Student: The target is the putative ribonuclease VapC45 from Mycobacterium tuberculosis: MQPDRNLLADLDHIFVDRSLGAVQVPQLLRDAGFRLTTMREHYGETQAQSVSDHKWIAMTAECGWIGFHKDANIRRNAVERRTVLDTGARLFCVPRADILAEQVAARYIASLAAIARAARFPGPFIYTVHPSKIVRVL

The starting binder is a nanobody: QLQLVETGGGLVKPGGSLRLSCVVSGFISRFAWMAWVRQAPGKELEWVSTILRVLNLKYYEDSVRGRFTISTDNAKNTLYLQMSSLKPEDTAVYYCARHRGFFSPSVDDFDPWGQGTQVTVSS

Here is the predicted structure of the unmutated complex.
Amino acid sequence: MQPDRNLLADLDHIFVDRSLGAVQVPQLLRDAGFRLTTMREHYGETQAQSVSDHKWIAMTAECGWIGFHKDANIRRNAVERRTVLDTGARLFCVPRADILAEQVAARYIASLAAIARAARFPGPFIYTVHPSKIVRVL
Amino acid sequence: QLQLVETGGGLVKPGGSLRLSCVVSGFISRFAWMAWVRQAPGKELEWVSTILRVLNLKYYEDSVRGRFTISTDNAKNTLYLQMSSLKPEDTAVYYCARHRGFFSPSVDDFDPWGQGTQVTVSS
Repeated sequence: MQPDRNLLADLDHIFVDRSLGAVQVPQLLRDAGFRLTTMREHYGETQAQSVSDHKWIAMTAECGWIGFHKDANIRRNAVERRTVLDTGARLFCVPRADILAEQVAARYIASLAAIARAARFPGPFIYTVHPSKIVRVL
Repeated sequence: QLQLVETGGGLVKPGGSLRLSCVVSGFISRFAWMAWVRQAPGKELEWVSTILRVLNLKYYEDSVRGRFTISTDNAKNTLYLQMSSLKPEDTAVYYCARHRGFFSPSVDDFDPWGQGTQVTVSS
């Protein structure tokens, strides 16, 4: 079943955390039409290496953006989960550390319609992004 | 330098079939959307179909769903549109194009374009 084109066109701006890498995943997502800003683009090269999870997560909530990141331990990441609850942020997390950049990008793209539907709702939330679905975990 | 060349157009009777080809010269990411668009005489451009090669995801405009099939041959770097059950209203110049955004209806999202190939369905 194909998605409504307005749904996809209305998807909020994406912040791409450095856990997804600085170059390849962002480029592949841009190739597929995602509007995004990377850690380095937003904070600059010097600051980007030291920006805490709390800081960028809070920034995404303030800007009305959604966040993409990678964390194999997302279910037990108490600090991040508390930050999302406190700020109202909306995150989509690849819950693996050991997959290739193309596999990461493909996961987000395969769930583009589901991500766009979830993003119509306010946070706080965290979804995990799997090869063919997303699952809410916060 | 990315170039797109369409071929395969022609004159066909209603109910007939044609296969359009788009040969891509240069590099285009497997993660980019490729599309067929058409322009009938005196009409605005109309999106027809799009494909994302990396996931083999295919989408169709409602009026062609079930009649047209988009596909690729990666070895030949070629995009296809198989058209069947052709109708007079399918008469148009057909273009292949790279789609820069999420298959938006805006013509500004298609760059680059081919020169087009004429399809005429006689009535």

Where do they meet?

Tutor: No experiments stand behind these structures or binding outcomes; all are predictions. Numbering is sequential along each chain, not by an antibody scheme.

In the binder's CDR1, F31 lies against target L28, E102, A105, A106 and I109, while S29 and W33 hydrogen-bond to target D31 and A32, respectively. CDR2 reaches target I109, A110 and the N-terminal loop, which the framework also touches. CDR3 meets target L8. This design is our first reference, and each round is compared with the best design so far.

Student: Should I expect F103Y to boost binding?

Tutor: No, expect a decline. In CDR3, F103 rests on target L8. Tyrosine leaves it for target D4 and R5, hydrogen-bonding to the backbone of M1 and R5. The binder shifts, and its Y59 loses target Q2 and P3, which may outweigh the new bonds.

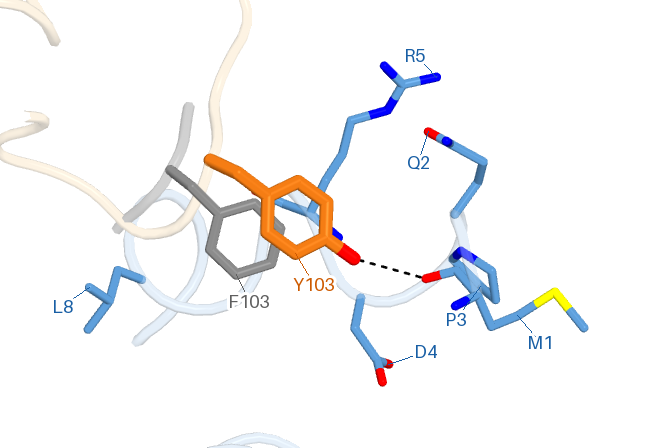
F103Y near target M1, R5 and L8, with the old side chain gray, the new one orange and target residues blue. These views use one predicted model apiece and draw its polar contacts as dashes; the text counts only contacts that most of the models share.

Student: Assess whether F103Y/S104G/P105G damages binding.

Tutor: It does; predicted binding suffers. This tyrosine keeps target L8 and bonds to the backbone of P3. The glycines replace residues with no steady contact and only graze target R5. They may make CDR3 costlier to order, but the contacts don't explain the decline.

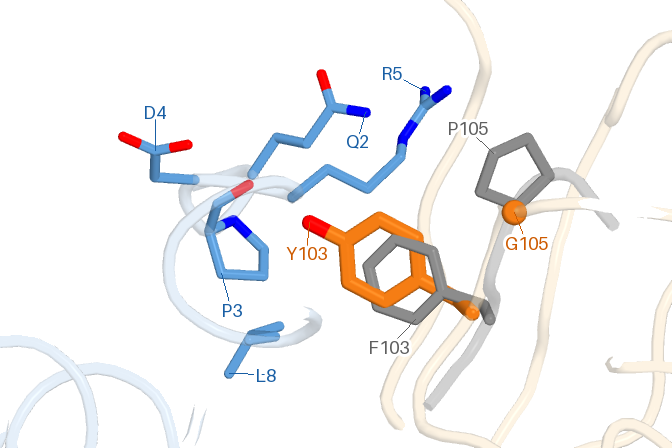
F103Y and P105G beside target P3, R5 and L8.

Student: Should I expect A32S/H99D/P105G to leave binding intact, or change it?

Tutor: Expect a change for the worse. Binder A32 only brushes target D31, whereas serine hydrogen-bonds to its backbone. In CDR3, D99 finds no partner and G105 hardly reaches target R5. Binder F31 loses target A106, but no single mutation can be blamed.

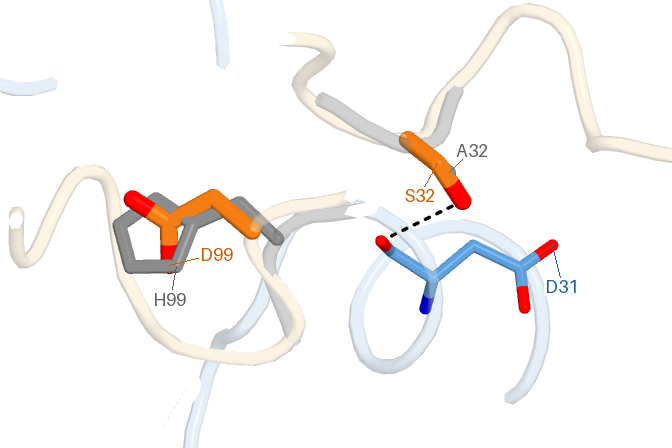
A32S and H99D, shown with target D31.

Student: Is R30S/H99D/P105R likely to boost binding?

Tutor: No, expect a steep decline. Serine cannot keep binder R30's salt bridge to target E102, and two CDR3 positions that had no steady contact become charged. The binder has no reliable placement, so its new contacts can't be read.

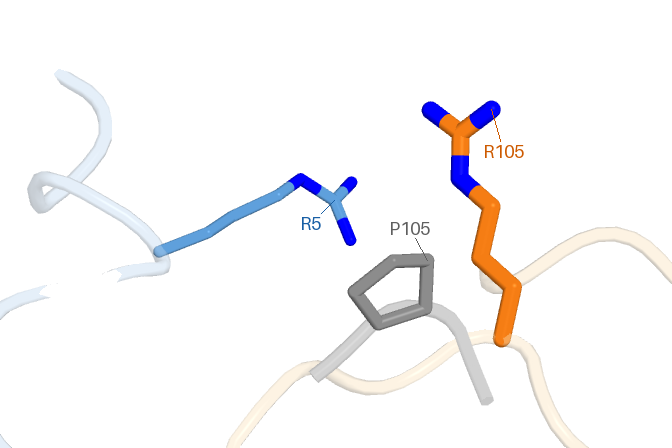
P105R near target R5, with the old binder laid onto the new pose.

Student: Assess whether F31V/A32H/Y59T damages binding.

Tutor: It does; modelled binding suffers badly, and no trustworthy pose emerges. Valine is probably too short to fill F31's place between the target's helices. Histidine also adds bulk beside target D31, and threonine removes the ring lying on target Q2 and P3.

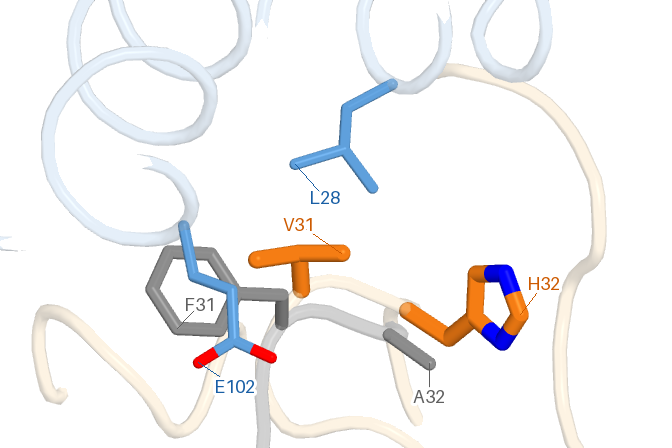
F31V and A32H near target L28 and E102, with the old binder overlaid on the new pose.

Student: Would Y59T/F102L/F103Y leave binding intact, or change it?

Tutor: Change it, much for the worse, in the prediction. Binder T59 meets target D4 instead of Q2 and P3. Leucine loses F102's hold on target L8, while binder Y103 bonds to the backbone of target L8 and L11. The pose moves, and binder W33 stops packing against target A32.

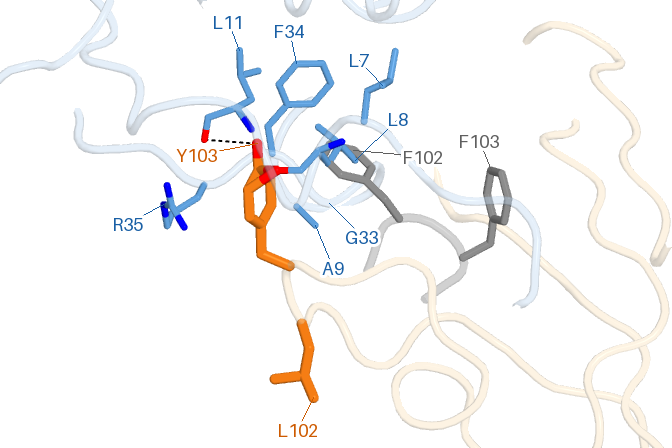
F103Y and F102L near target L8, L11 and F34, with the old binder overlaid on the new pose.

Student: Should I expect L55M to boost binding?

Tutor: No, expect a large decline, with no dependable pose. L55 in CDR2 sits against target I109 and A110. Methionine is also hydrophobic, but longer and more flexible, so this helix surface seems to prefer leucine's compact, branched shape.

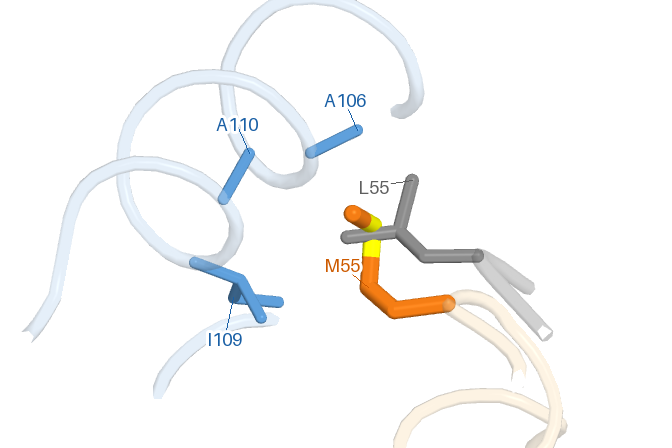
L55M beside target A106, I109 and A110.

Student: Assess whether R30E/F31K/F103Q damages binding.

Tutor: It does; predicted binding falls sharply and the placement is uncertain. Glutamate reverses the charge facing target E102, lysine replaces a ring in a largely hydrophobic site, and glutamine removes the ring on target L8. Any of these could hurt.

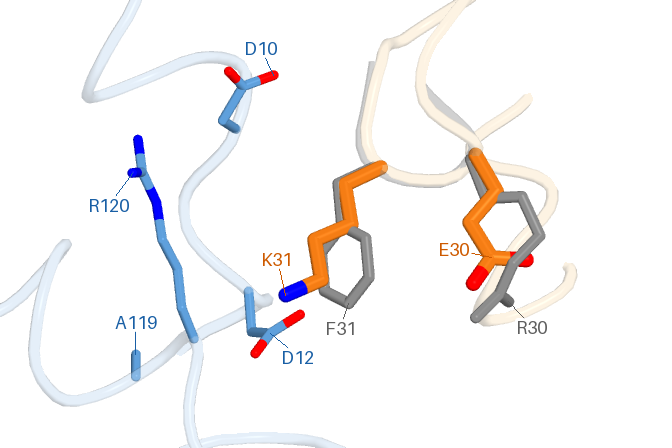
F31K and R30E with target D10, D12, A119 and R120, the old binder overlaid on the new pose.

Student: Should L57M/H99D/S104G leave binding intact, or change it?

Tutor: Expect it to worsen. None of the original residues has a steady contact. Binder M57 now lies on target I109 and A110, G104 skims target Q2 and N6, and D99 stays unpaired. But the binder shifts, losing contacts that include its F31 with target A106 and Y59 with target Q2.

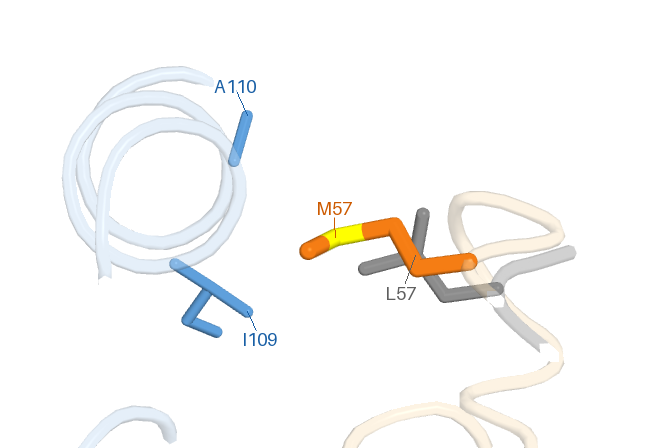
L57M beside target I109 and A110.

Student: Should I expect R30G to boost binding?

Tutor: No, a decline is likely. The salt bridge to target E102 disappears, as does framework R65's bond to target Q2, although CDR2 gains some packing. The cause could be the lost charge or glycine loosening the backbone beside binder F31; this round can't separate them.

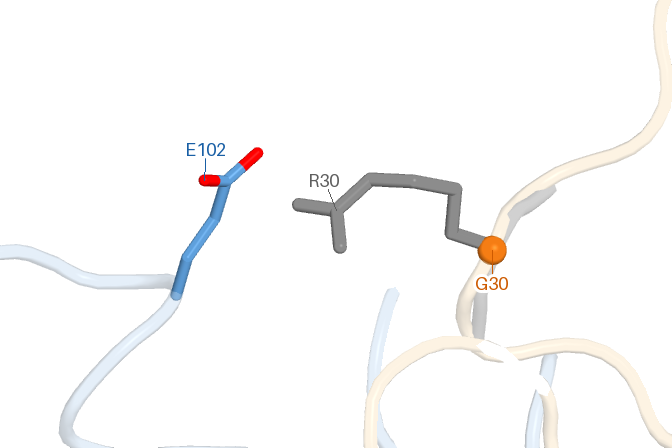
R30G, shown with target E102.

Student: Assess whether L57M/H99D/S106N damages binding.

Tutor: It does; computed binding suffers. Methionine again reaches target I109 and A110, while binder positions 99 and 106 have no steady contact before or after. Binder R65 loses target Q2, but packing grows elsewhere, so the contacts give no clear reason.

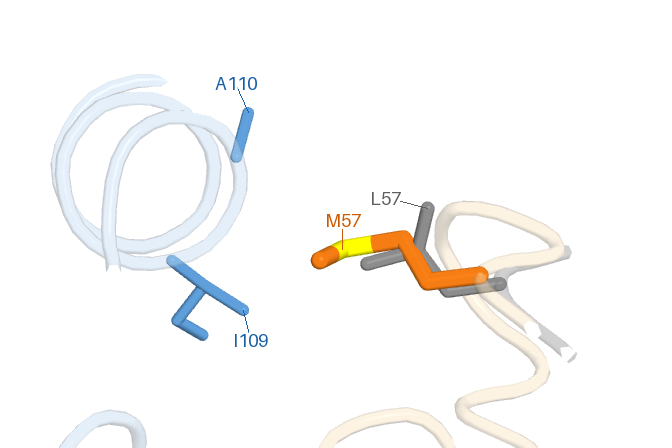
L57M against target I109 and A110.

Student: Should I expect S104G to leave binding intact, or change it?

Tutor: Expect a slight change for the better. Serine has no steady contact, and glycine only brushes target R5. Perhaps its backbone freedom lets the neighboring CDR3 rings settle. S104G is carried forward into the reference.

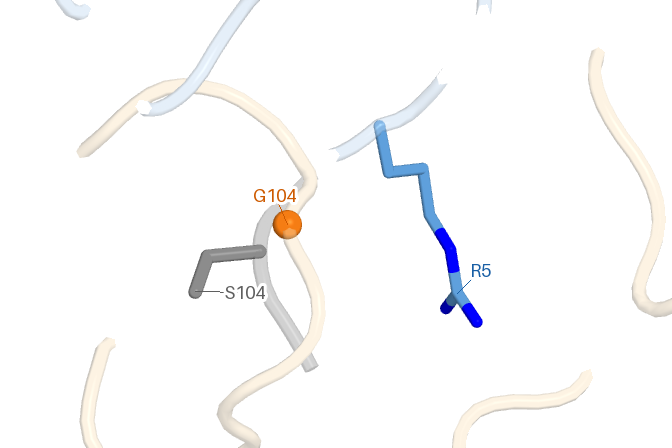
S104G near target R5.

Student: Is W33L/F102I/P105E likely to boost binding?

Tutor: No, expect a steep decline, without a credible pose. In this reference, binder F102 nestles among target L8, L11, A32, G33, F34 and L112, a space isoleucine may fill poorly. Leucine also removes W33's hydrogen-bond donor, and glutamate puts a charge where proline grazed target R5, N6 and A9.

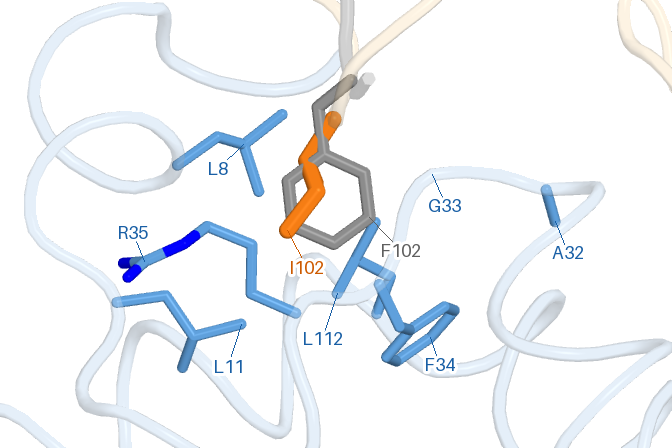
F102I among target L8, L11, F34 and L112.

Student: Assess whether A32S/H99D/F103Y damages binding.

Tutor: It does; predicted binding suffers. Binder S32 bonds to target D31's backbone, and D99 gains a salt bridge to target R5. However, the binder's ring at 103 leaves target R5 and L8 for G33 and R35. The pose shifts, and binder Y59 and Y60 lose the target's N-terminal loop, which may cost more than the salt bridge gives.

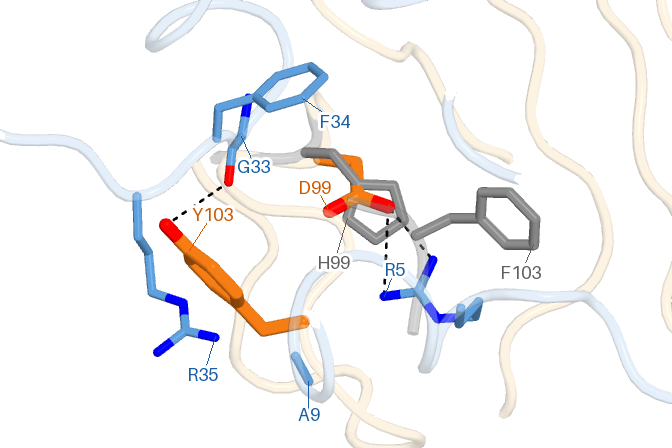
F103Y and H99D near target R5, G33 and R35, with the old binder overlaid on the new pose.

Student: Would A32S/L57M/F103Y leave binding intact, or change it?

Tutor: Change it, for the better, by the prediction. Binder S32 again bonds to target D31, and M57 edges up to target I109 and A110. Binder Y103 now keeps phenylalanine's contacts with target R5 and L8 and adds a bond to P3's backbone. Gaining hydrogen bonds without giving up packing plausibly helps, though no mutation earns sole credit. All three join S104G in the reference.

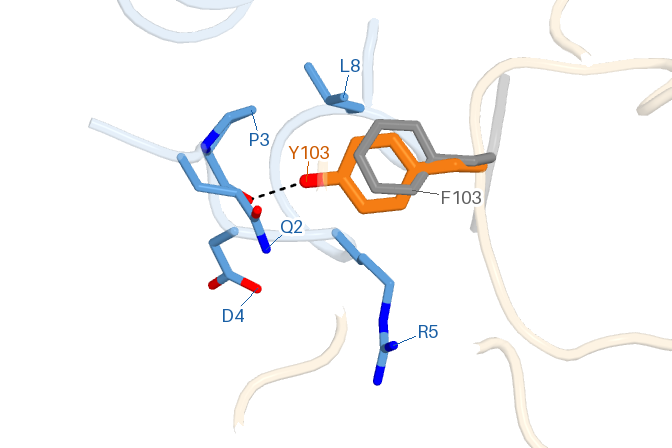
F103Y beside target P3, R5 and L8.

Student: Should I expect R30S to boost binding?

Tutor: No, expect essentially no change, so the reference stays. The salt bridge to target E102 goes, binder F31 gains target A106, and Y103 loses target R5. The bridge looks dispensable here, suggesting that R30G's trouble lies with glycine, although the surrounding sequence differs.

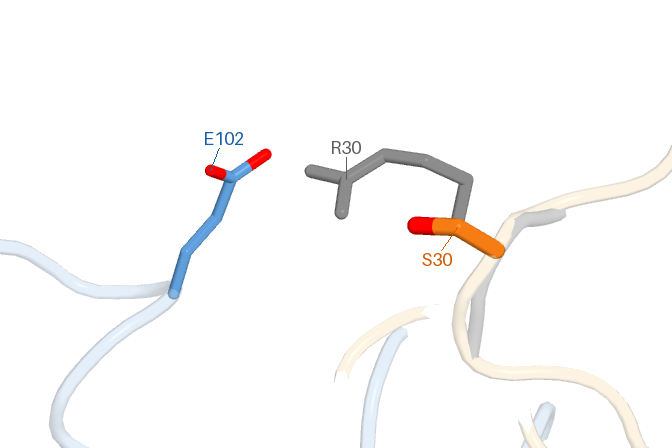
R30S, shown with target E102.

Student: Assess whether W33L damages binding.

Tutor: It does; modelled binding suffers severely, and the pose becomes unreliable. Tryptophan rests on target A32 and hydrogen-bonds to its backbone. Leucine has neither the broad ring nor its NH, which probably explains why this mutation alone costs so much.

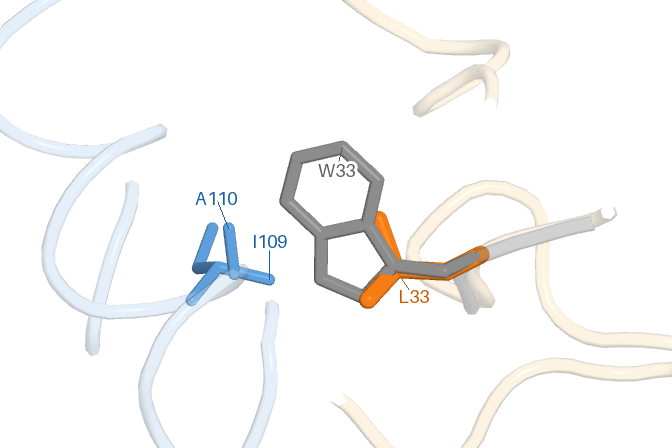
W33L with target I109 and A110, the old binder overlaid on the new pose.

Student: Should M57Y/Y59H/Y103W leave binding intact, or change it?

Tutor: Expect it to become far worse. Binder Y57 meets target A110, and H59 bonds to target Q2 but gives up P3. Binder W103 loses tyrosine's bond to target P3 and its contact with L8, while W33 no longer packs against target A32. The bulkier rings may fit poorly, but their effects aren't isolated.

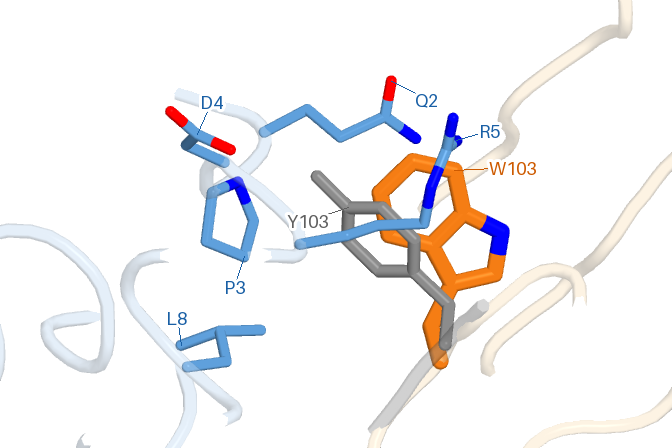
Y103W near target Q2, P3, R5 and L8.

Student: Should I expect R30S/K58I/P105G to boost binding?

Tutor: Yes, a boost is likely, and this becomes the reference. The contacts don't explain it: serine drops the bridge to target E102, isoleucine just reaches target Q2 where lysine had no steady contact, and glycine loses proline's packing on target R5. Since R30S alone is about neutral, the gain presumably involves K58I, P105G or both.

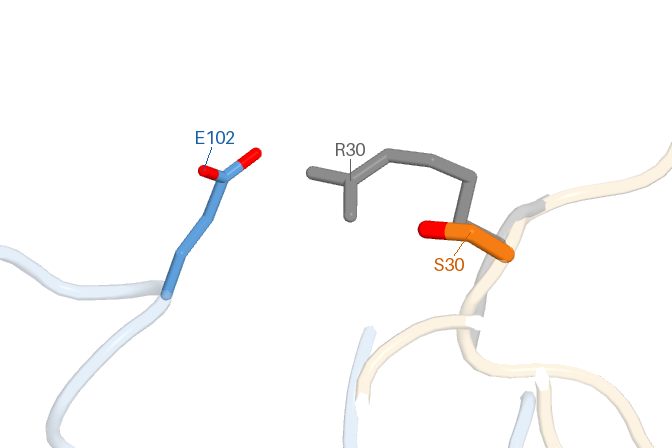
R30S, shown with target E102.

Student: Which design comes out best overall?

Tutor: The one carrying R30S/A32S/L57M/K58I/F103Y/S104G/P105G, which has a confidently modelled interface and is predicted to bind far better than the start: QLQLVETGGGLVKPGGSLRLSCVVSGFISSFSWMAWVRQAPGKELEWVSTILRVLNMIYYEDSVRGRFTISTDNAKNTLYLQMSSLKPEDTAVYYCARHRGFYGGSVDDFDPWGQGTQVTVSS

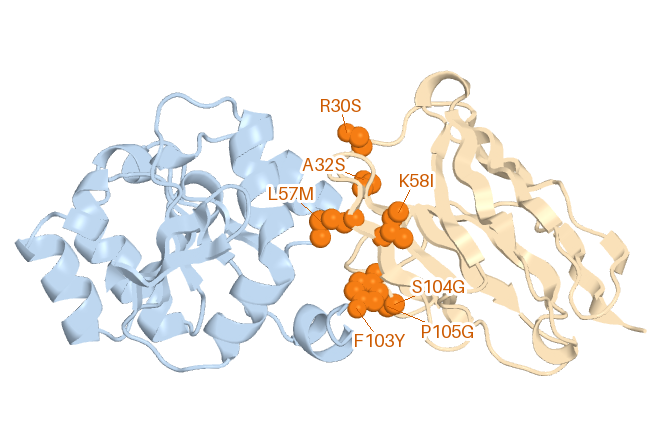
The final complex, with the target pale blue, the binder pale orange and side chains that differ from the start as orange spheres.

Student: So what does this target want from a binder?

Tutor: The predictions favor well-fitted hydrophobic side chains, supported by hydrogen bonds to the target's backbone. Single mutations make the clearest cases for tryptophan at binder 33, on target A32, and leucine at 55, on target I109 and A110. Contacts and combined mutations also support F31 between the helices, F102 in the patch around target L11 and F34, and Y59 on target Q2 and P3.

Around that core, they favor serine at binder 32, methionine at 57, glycine at 104 and a tyrosine at 103 that reaches target P3 while keeping L8. Context matters, since F103Y/S104G/P105G lowers predicted binding in the starting design yet belongs to the best one.

They disfavor shrinking the core rings, methionine at binder 55 and glycine at 30, where serine is tolerated. Every variant with H99D also fares worse, though it never appears alone, as does every variant that gains contacts while shifting the pose.